# Fitting a minibinder to a DUF1905 domain-containing protein

Let's begin with the surface our binder covers on its target, a DUF1905 domain-containing protein. It is mostly strands and loops, offering aromatic rings, prolines and exposed backbone, with a few charged side chains among them.

Here is the target: MQLRFSGEIWYWRGPAPFHFVTVPPAESEMIGEVAGVVTYGWGMIPASVTIGSTTVTTALWPKDGGYIVPIKKALQDREEIGVDDDVEIVLDVDA

And here is the starting minibinder, 89 residues long: MKYTEKQLRLMAELIGKRYPKVFDKYNLSVDELFEFLKKYAADENFKFTDEELDSFSDKETDAKIVYYGVMKGDSEEFKNKMMAEVLAV

Computed backbone of the complex, before any changes:
Amino acid sequence: MQLRFSGEIWYWRGPAPFHFVTVPPAESEMIGEVAGVVTYGWGMIPASVTIGSTTVTTALWPKDGGYIVPIKKALQDREEIGVDDDVEIVLDVDA
Amino acid sequence: MKYTEKQLRLMAELIGKRYPKVFDKYNLSVDELFEFLKKYAADENFKFTDEELDSFSDKETDAKIVYYGVMKGDSEEFKNKMMAEVLAV
């Protein structure tokens, strides 16, 4: 399944810092339907994320009834993007 | 708190069993997750430096995503069961 959406890169400062883009609610629902998620125990979903001309593997994290996309440093460096940038994402979900 | 090497290996094994498709897609092994845990997750107070984050290999980056995806995003049922098993060894 392939999804296309835009979002802002945000930064989580926890014990292990990460950059993310939030998957919008409609796209998050579509992912949940395709993943065949059981009633309990939502988990990570394998995916590929493309921004610009760069594609990397990632794993979608469940959060707040939806999903967030970890944005790897390699993707940030190659596309010269960072926190607060708005990006268009092509997400390929291997559910 | 500090985890023993045996506890960290069991942690990596249980996570690998939970997410076989993630490990297969990213060509990540249980051993690679175990090495990440030994280096960065054995001490609960550890904080990554910018230099460490900048120097991460692809495997270390993937291990970080997987481990913290479990610890911050997985169900409490799975996390509690995993930690009960881990702390028993």
């Amino acid at each position: 399944m392939q999804l296309r959406f835009s979002g802002e890169i945000w930064y989580w400062r926890g014990p292990a810092p990460f950059h993310f883009v939030t998957v919008p609610p409609a796209e998050s629902e579509m992912i949940g339907e395709v993943a065949g998620v059981v009633t309990y125990g939502w988990g990570m979903i394998p995916a590929s994320v493309t921004i610009g001309s760069t594609t990397v593997t990632t794993a979608l994290w469940p959060k707040d009834g939806g999903y967030i996309v970890p944005i790897k440093k390699a993707l940030q460096d190659r596309e010269e993007i960072g926190v607060d940038d708005d990006v268009e994402i092509v997400l390929d979900v291997d559910a | 708190m500090k985890y023993t090497e045996k506890q960290l290996r069991l942690m990596a094994e249980l996570i690998g069993k939970r997410y076989p498709k993630v490990f297969d897609k990213y060509n990540l092994s249980v051993d690679e997750l175990f090495e990440f845990l030994k280096k960065y997750a054995a001490d609960e107070n550890f904080k990554f430096t910018d230099e460490e984050l900048d120097s991460f290999s692809d495997k270390e980056t993937d291990a970080k995503i997987v481990y913290y995806g479990v610890m911050k995003g997985d169900s409490e049922e799975f996390k509690n069961k995993m930690m009960a098993e881990v702390l028993a060894v």

The binder's second helix lies against target residues Pro46 to Ser48 and Thr57 to Ala59. Its fifth helix crosses the target's Phe18, Trp61 and Lys72, beside the target loop containing Pro17.

Every structure and binding outcome we discuss is a computational prediction, and none is a measurement. Each mutant is made from the incumbent, the best binder so far, and compared with it.

## 1. Y26V

We swap Y26V, and computed binding goes up sharply. The binder's Tyr26 lies against target residues Thr57 to Ala59 and hydrogen-bonds to the target backbone at Ala47, Thr58 and Ala59. Valine keeps only the packing against Thr57 and Thr58, while binder Lys25 gains packing against target Ser48. Perhaps the smaller side chain lets the helix settle better. This mutant becomes the incumbent.

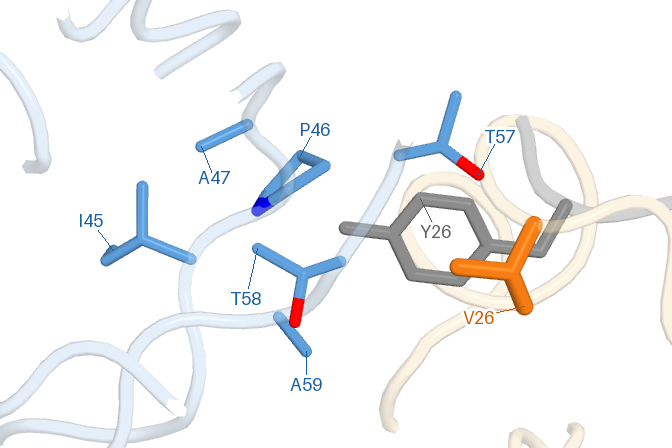
Y26V beside target Ala47 and Thr57 to Ala59, with the old side chain gray, the new one orange and target residues blue. Dashes in these pictures mark polar contacts in a single prediction; the text goes by what most predictions agree on, which may be fewer bonds.

## 2. V22F and G73Y

Together, V22F and G73Y score far below the incumbent. Binder Val22 nestles against target Met44, Pro46 and Ala59, while binder Gly73 grazes target Pro62. With both rings added, the binder cannot be placed reliably. Crowding is plausible, but we cannot say which swap is responsible.

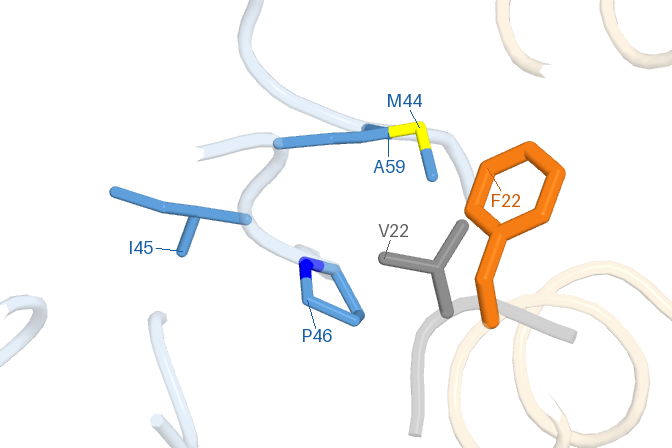
V22F with target Met44, Pro46 and Ala59.

## 3. F46I

For F46I, the predicted effect is strongly negative. The binder's Phe46, in a loop, only brushes target Pro15, yet the mutant has no dependable docking position. So slight a contact doesn't explain this. The ring may instead support the binder's own shape.

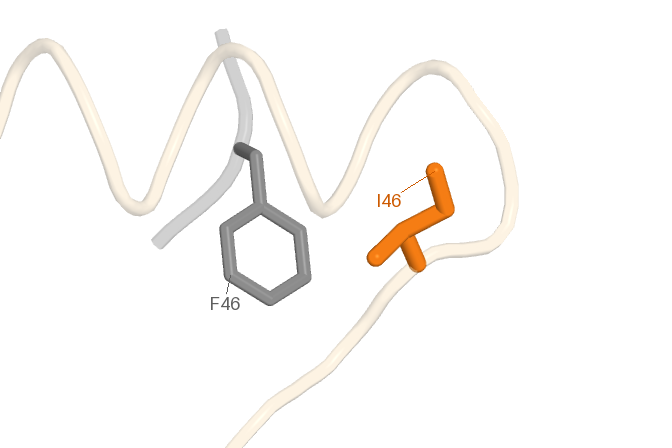
F46I laid onto the earlier design's pose, with no target residue close enough to draw.

## 4. K25G

The K25G mutant is far inferior by the score. From the second helix, binder Lys25 lies along target Pro46, Ala47 and Thr57, hydrogen-bonds to target Ser48 and forms a salt bridge with target Asp94. Glycine leaves only glancing contacts, and binder Val22 loses target Ala59. We probably pay for the missing side chain, and perhaps for a looser helix too.

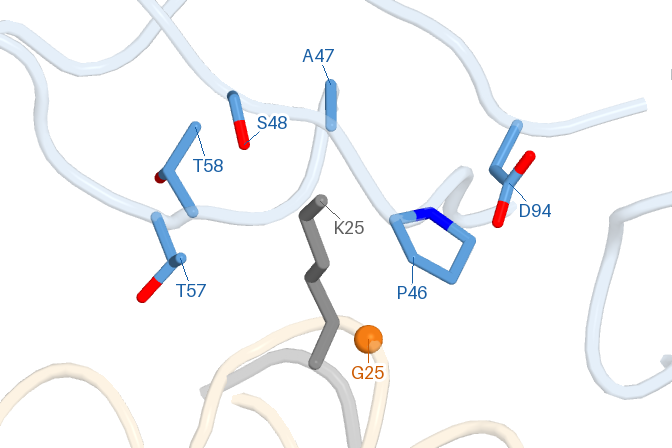
K25G with target Pro46, Ser48, Thr57 and Asp94.

## 5. K25L

With K25L, computed binding goes down steeply. No trustworthy arrangement of the complex emerges, so we have no new contacts to inspect. Leucine suits a helix and supplies hydrocarbon, but it cannot bond to the target's Ser48 or Asp94. That suggests the lysine's charged tip matters.

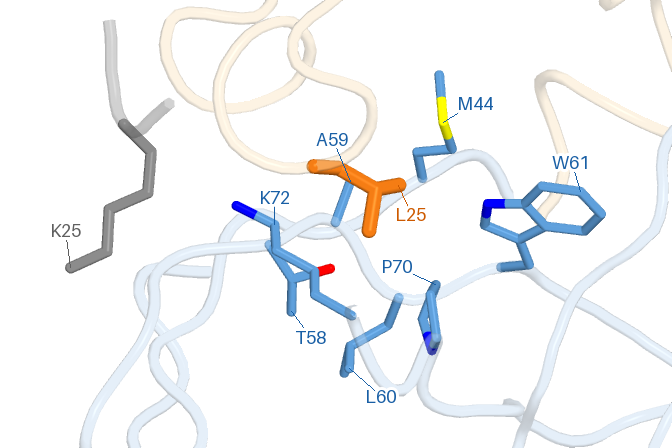
K25L laid onto the earlier design's pose, with target Met44, Thr58, Ala59 and Trp61.

## 6. I65S

I65S scores far below the incumbent. In the fifth helix, binder Ile65 rests against target Pro70 and Lys72, and its backbone hydrogen-bonds to target Trp61. Serine keeps that bond and adds another to Trp61, but its packing moves to target Phe18 and Trp61. Apparently an extra polar contact cannot replace isoleucine's hydrophobic bulk.

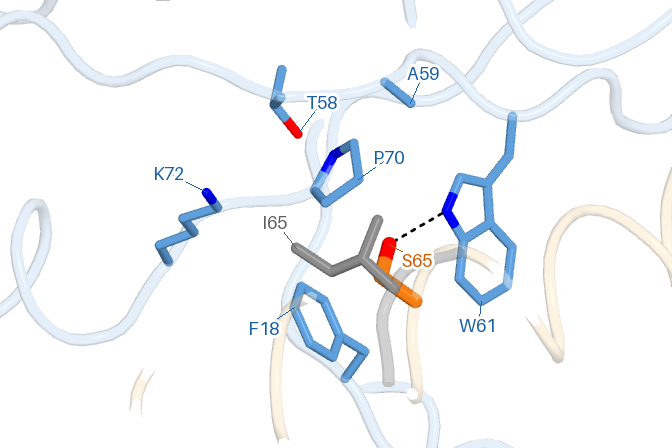
I65S among target Phe18, Trp61, Pro70 and Lys72.

## 7. R18G

Now take R18G, whose predicted effect is large and negative. Binder Arg18, in the first helix, merely skims target residues Thr39 to Gly43. With glycine, no lasting contact remains there, the binder shifts, and its Tyr19 loses a hydrogen bond to the backbone of target Met44. Glycine's flexibility may unsettle the helix that positions this neighbor.

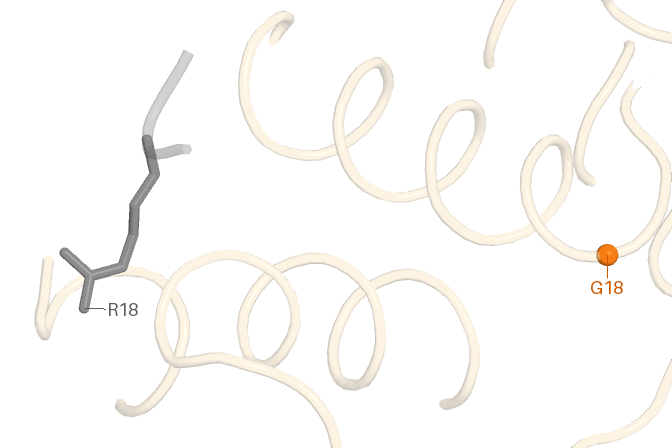
R18G with the old binder laid onto the new pose and no target residue near enough to draw.

## 8. F46V

Swapping F46V sends computed binding far down. The binder's phenylalanine hardly reaches target Pro15, yet valine, like isoleucine, leaves the binder's placement uncertain. Both replacements branch close to the backbone and lack a ring, and either feature might disturb this loop.

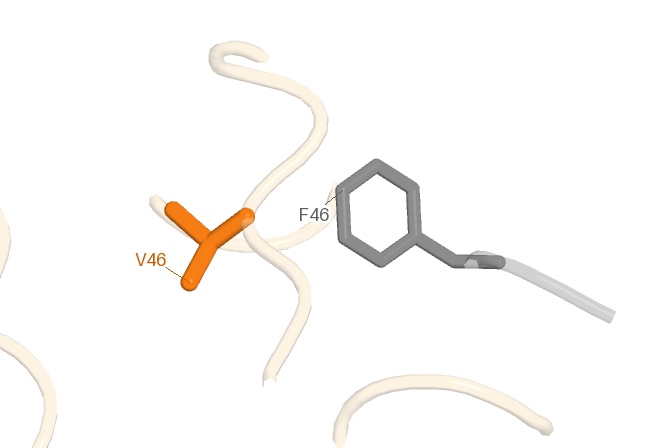
F46V laid onto the earlier design's pose, with no target residue in drawing range.

## 9. K64A

K64A scores about level with the incumbent. Binder Lys64 leans on target Ala16 and Phe18 and hydrogen-bonds to the backbone of target Pro17. Alanine just grazes Phe18, while binder Asp54 gains a salt bridge with target Lys73. The lysine's contacts may be dispensable, or the new bridge may compensate. We keep Lys64.

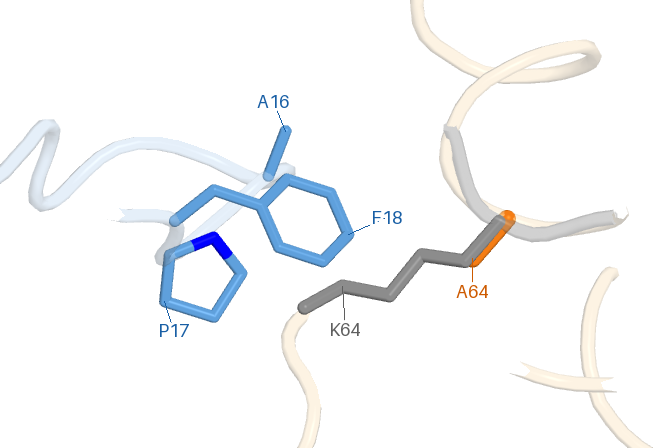
K64A beside target Ala16, Pro17 and Phe18.

## 10. L53F

The L53F mutant is superior by the score. In the fourth helix, binder Leu53 meets target Pro17, whereas phenylalanine covers target Ala16 as well. The backbone of binder Phe48 also gains a hydrogen bond to target Arg13. Aromatic rings often sit well against proline, which may explain the gain. We carry L53F forward.

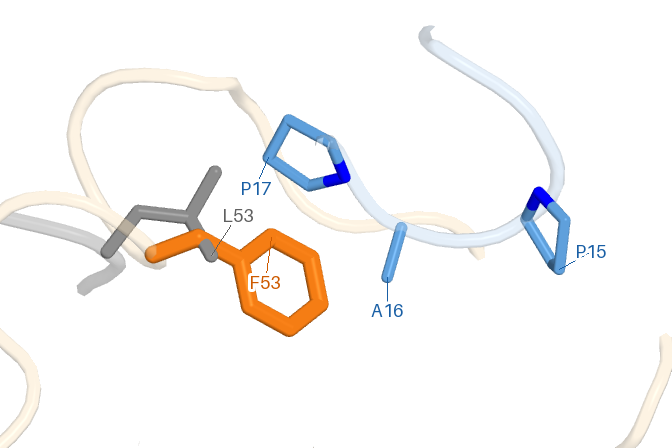
L53F beside target Pro15, Ala16 and Pro17.

## 11. F46Y

With F46Y, computed binding is essentially unchanged. Neither ring makes a persistent contact with the target here. Since tyrosine is tolerated where isoleucine and valine are not, we can infer that an aromatic ring serves the binder's own structure. The incumbent keeps Phe46.

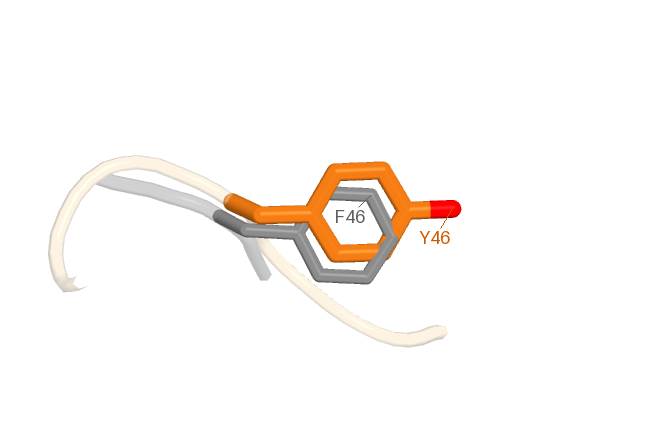
F46Y, with no target residue close enough to show.

## 12. K47E and T61E

We pair K47E with T61E, and the predicted effect is positive. Binder Lys47 brushes target Gly14 and Pro15, and glutamate brushes only the latter. Binder Glu61 keeps threonine's packing against target Lys72 and adds a hydrogen bond to the backbone of target Lys73. The backbone of binder Asp54 also bonds to Lys73, although binder Arg18 loses a bond to the backbone of target Trp42.

Negative charge plausibly suits the neighborhood of those target lysines, but we cannot credit either swap alone. Both join the incumbent.

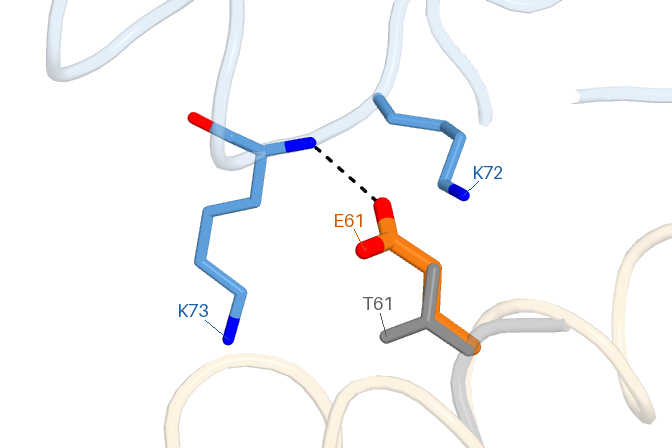
T61E with target Lys72 and Lys73.

## 13. V22A and F48Y

Combining V22A and F48Y gives a mutant that scores below the incumbent. Alanine retains only a trace of valine's packing, skimming target Pro46 and Ala59. Binder Tyr48 keeps the backbone bond to target Arg13 but loses phenylalanine's contacts with target Pro15 to Pro17. Binder Asp74 also lets go of target Pro62 and Lys63. Either swap could account for the decline.

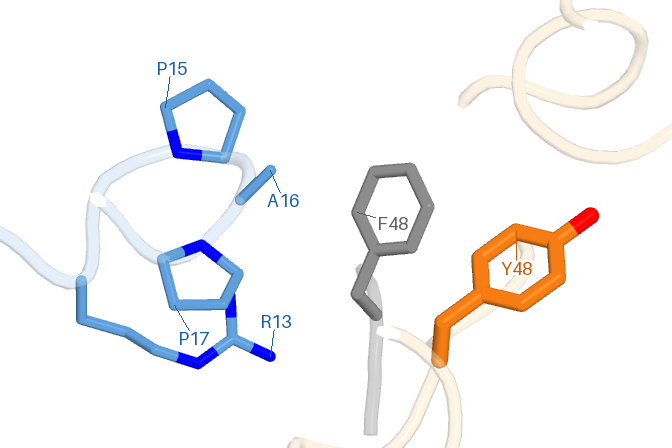
F48Y with target Arg13 and Pro15 to Pro17.

## 14. E47M

After E47M, computed binding goes down. Methionine settles against target Pro15, which the binder's glutamate scarcely reaches. Elsewhere, however, binder Asp74 loses its backbone bond to target Pro62 and its packing against target Pro62 and Lys63. The local gain seems to cost more than it brings.

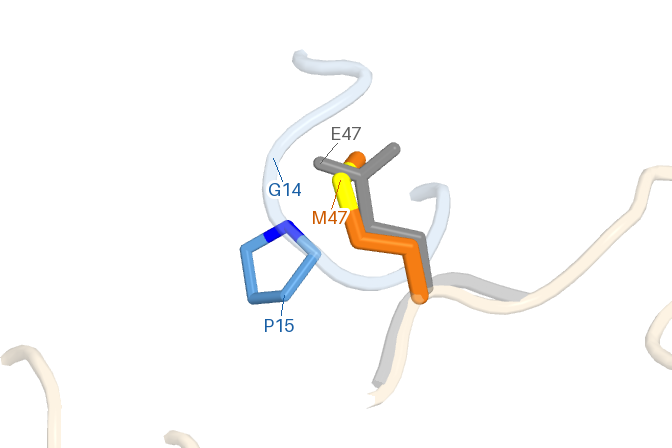
E47M beside target Gly14 and Pro15.

## 15. G69L

G69L is markedly inferior by the score. Binder Gly69, in the fifth helix, lightly touches target Met44 and Trp61, and leucine presses against both. Meanwhile, binder Tyr19, Ile65 and Asp74 lose their hydrogen bonds to target Met44, Trp61 and Pro62, respectively. The leucine likely acts as a wedge where glycine allows a close approach.

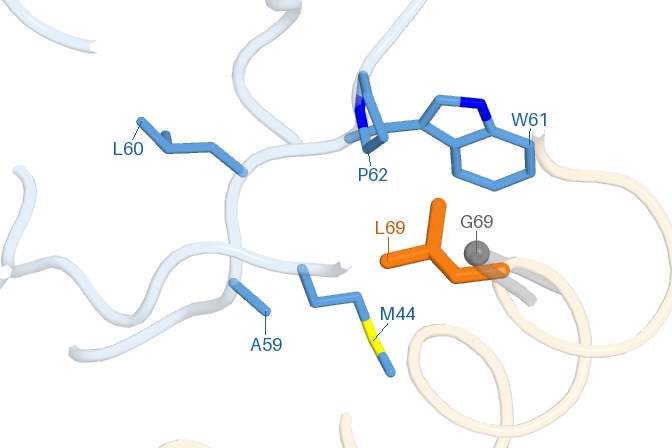
G69L with target Met44, Trp61 and Pro62.

## 16. K25T

The predicted effect of K25T is heavily negative. The mutant yields no convincing bound arrangement. Threonine can hydrogen-bond, but it is short and uncharged. Taken with glycine and leucine, it suggests that the binder needs both reach and positive charge to engage target Ser48 and Asp94.

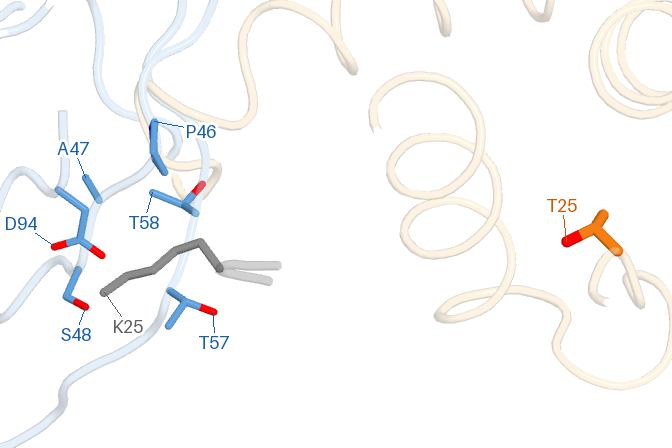
K25T laid onto the earlier design's pose, with target Pro46, Ser48, Thr57 and Asp94.

## 17. K64E

K64E scores below the incumbent. Glutamate stays against target Phe18 but gives up lysine's contacts with target Ala16 and Pro17. Binder Tyr68 and Lys72 also lose packing against that target loop. Because alanine is tolerated here, the trouble probably lies in adding an acid more than in removing the lysine.

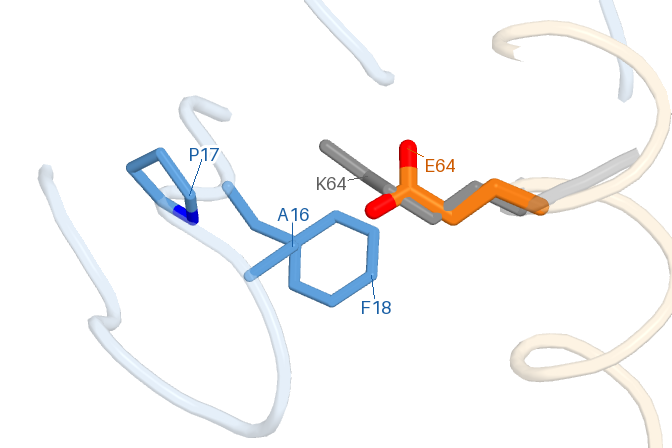
K64E beside target Ala16, Pro17 and Phe18.

## 18. D74S

With D74S, the mutant is inferior by the score. Binder Asp74, in a loop, lies against target Pro62 and Lys63 and hydrogen-bonds to the target backbone at Pro62 and Asp64. Serine removes a possible repulsion with Asp64, but only grazes target Trp42 and Pro62. The aspartate's contacts appear to outweigh its awkward charge.

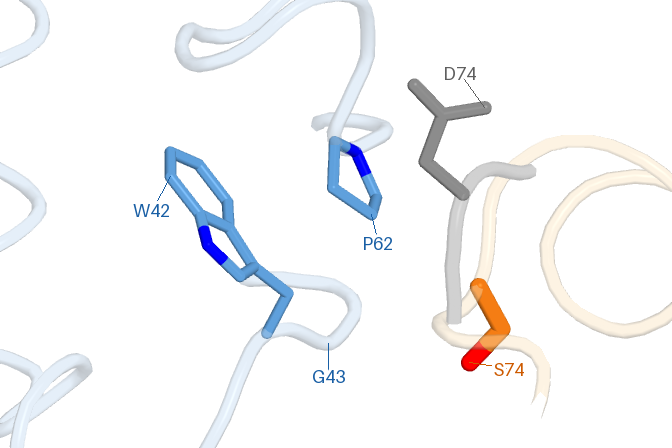
D74S with the old binder laid onto the new pose, near target Trp42, Gly43 and Pro62.

## 19. K64Y

We swap K64Y, and computed binding goes down a long way. Tyrosine keeps the lysine's partners, adding packing against target Pro17 and a hydrogen bond to the backbone of target Ala16. But other binder residues gather on target Phe18 while binder Tyr68 loses it, and binder Asp74 loses target Pro62. The bulky ring may improve its own fit at the expense of the wider interface.

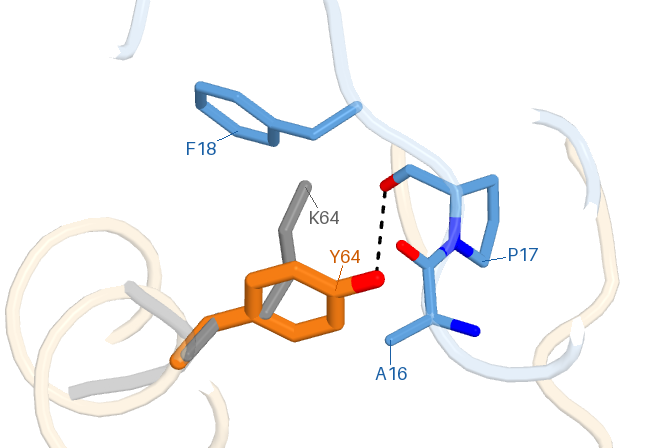
K64Y beside target Ala16, Pro17 and Phe18.

## What this target wants

The best design carries Y26V, K47E, L53F and T61E. It scores far above the start, and its interface is predicted with confidence.

Here is its sequence: MKYTEKQLRLMAELIGKRYPKVFDKVNLSVDELFEFLKKYAADENFEFTDEEFDSFSDKEEDAKIVYYGVMKGDSEEFKNKMMAEVLAV

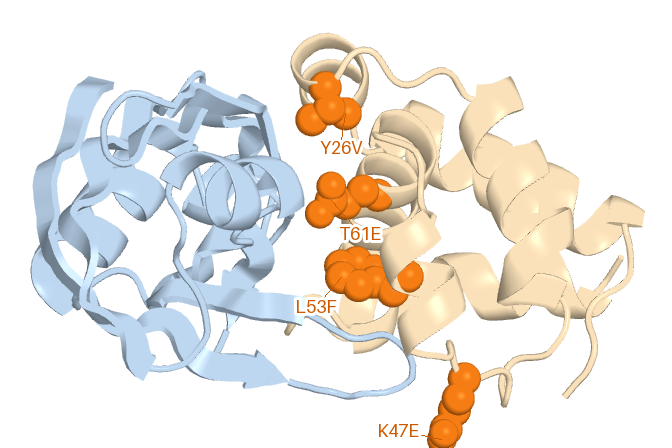
The whole final complex, with the target pale blue, the binder pale orange and the side chains that differ from the start as orange spheres.

On the binder's second helix, the predictions favor a long, positive Lys25 reaching target Ser48 and Asp94, and a compact Val26 against target Thr57 and Thr58. On the fifth, they favor hydrophobic Ile65 against target Pro70 and Lys72, and tiny Gly69 facing target Met44 and Trp61. They also prefer the binder's aromatic Phe53 on target Pro17, and its Asp74 along the target backbone near Pro62.

The binder's Glu47 and Glu61 are favored as a pair, as is keeping its Val22 and Phe48. Its Tyr19 and Tyr68 add aromatic packing, and its Asp62 pairs with target Lys72, though no swap tests those three.

As for what to avoid, the predictions argue against an acid or a large ring at binder position 64, bulk at 69, and the neutral replacements tried at 25. They also disfavor glycine at 18 and losing the ring at 46, although both positions hardly meet the target. Above all, they favor side chains that fit without costing the binder its contacts elsewhere.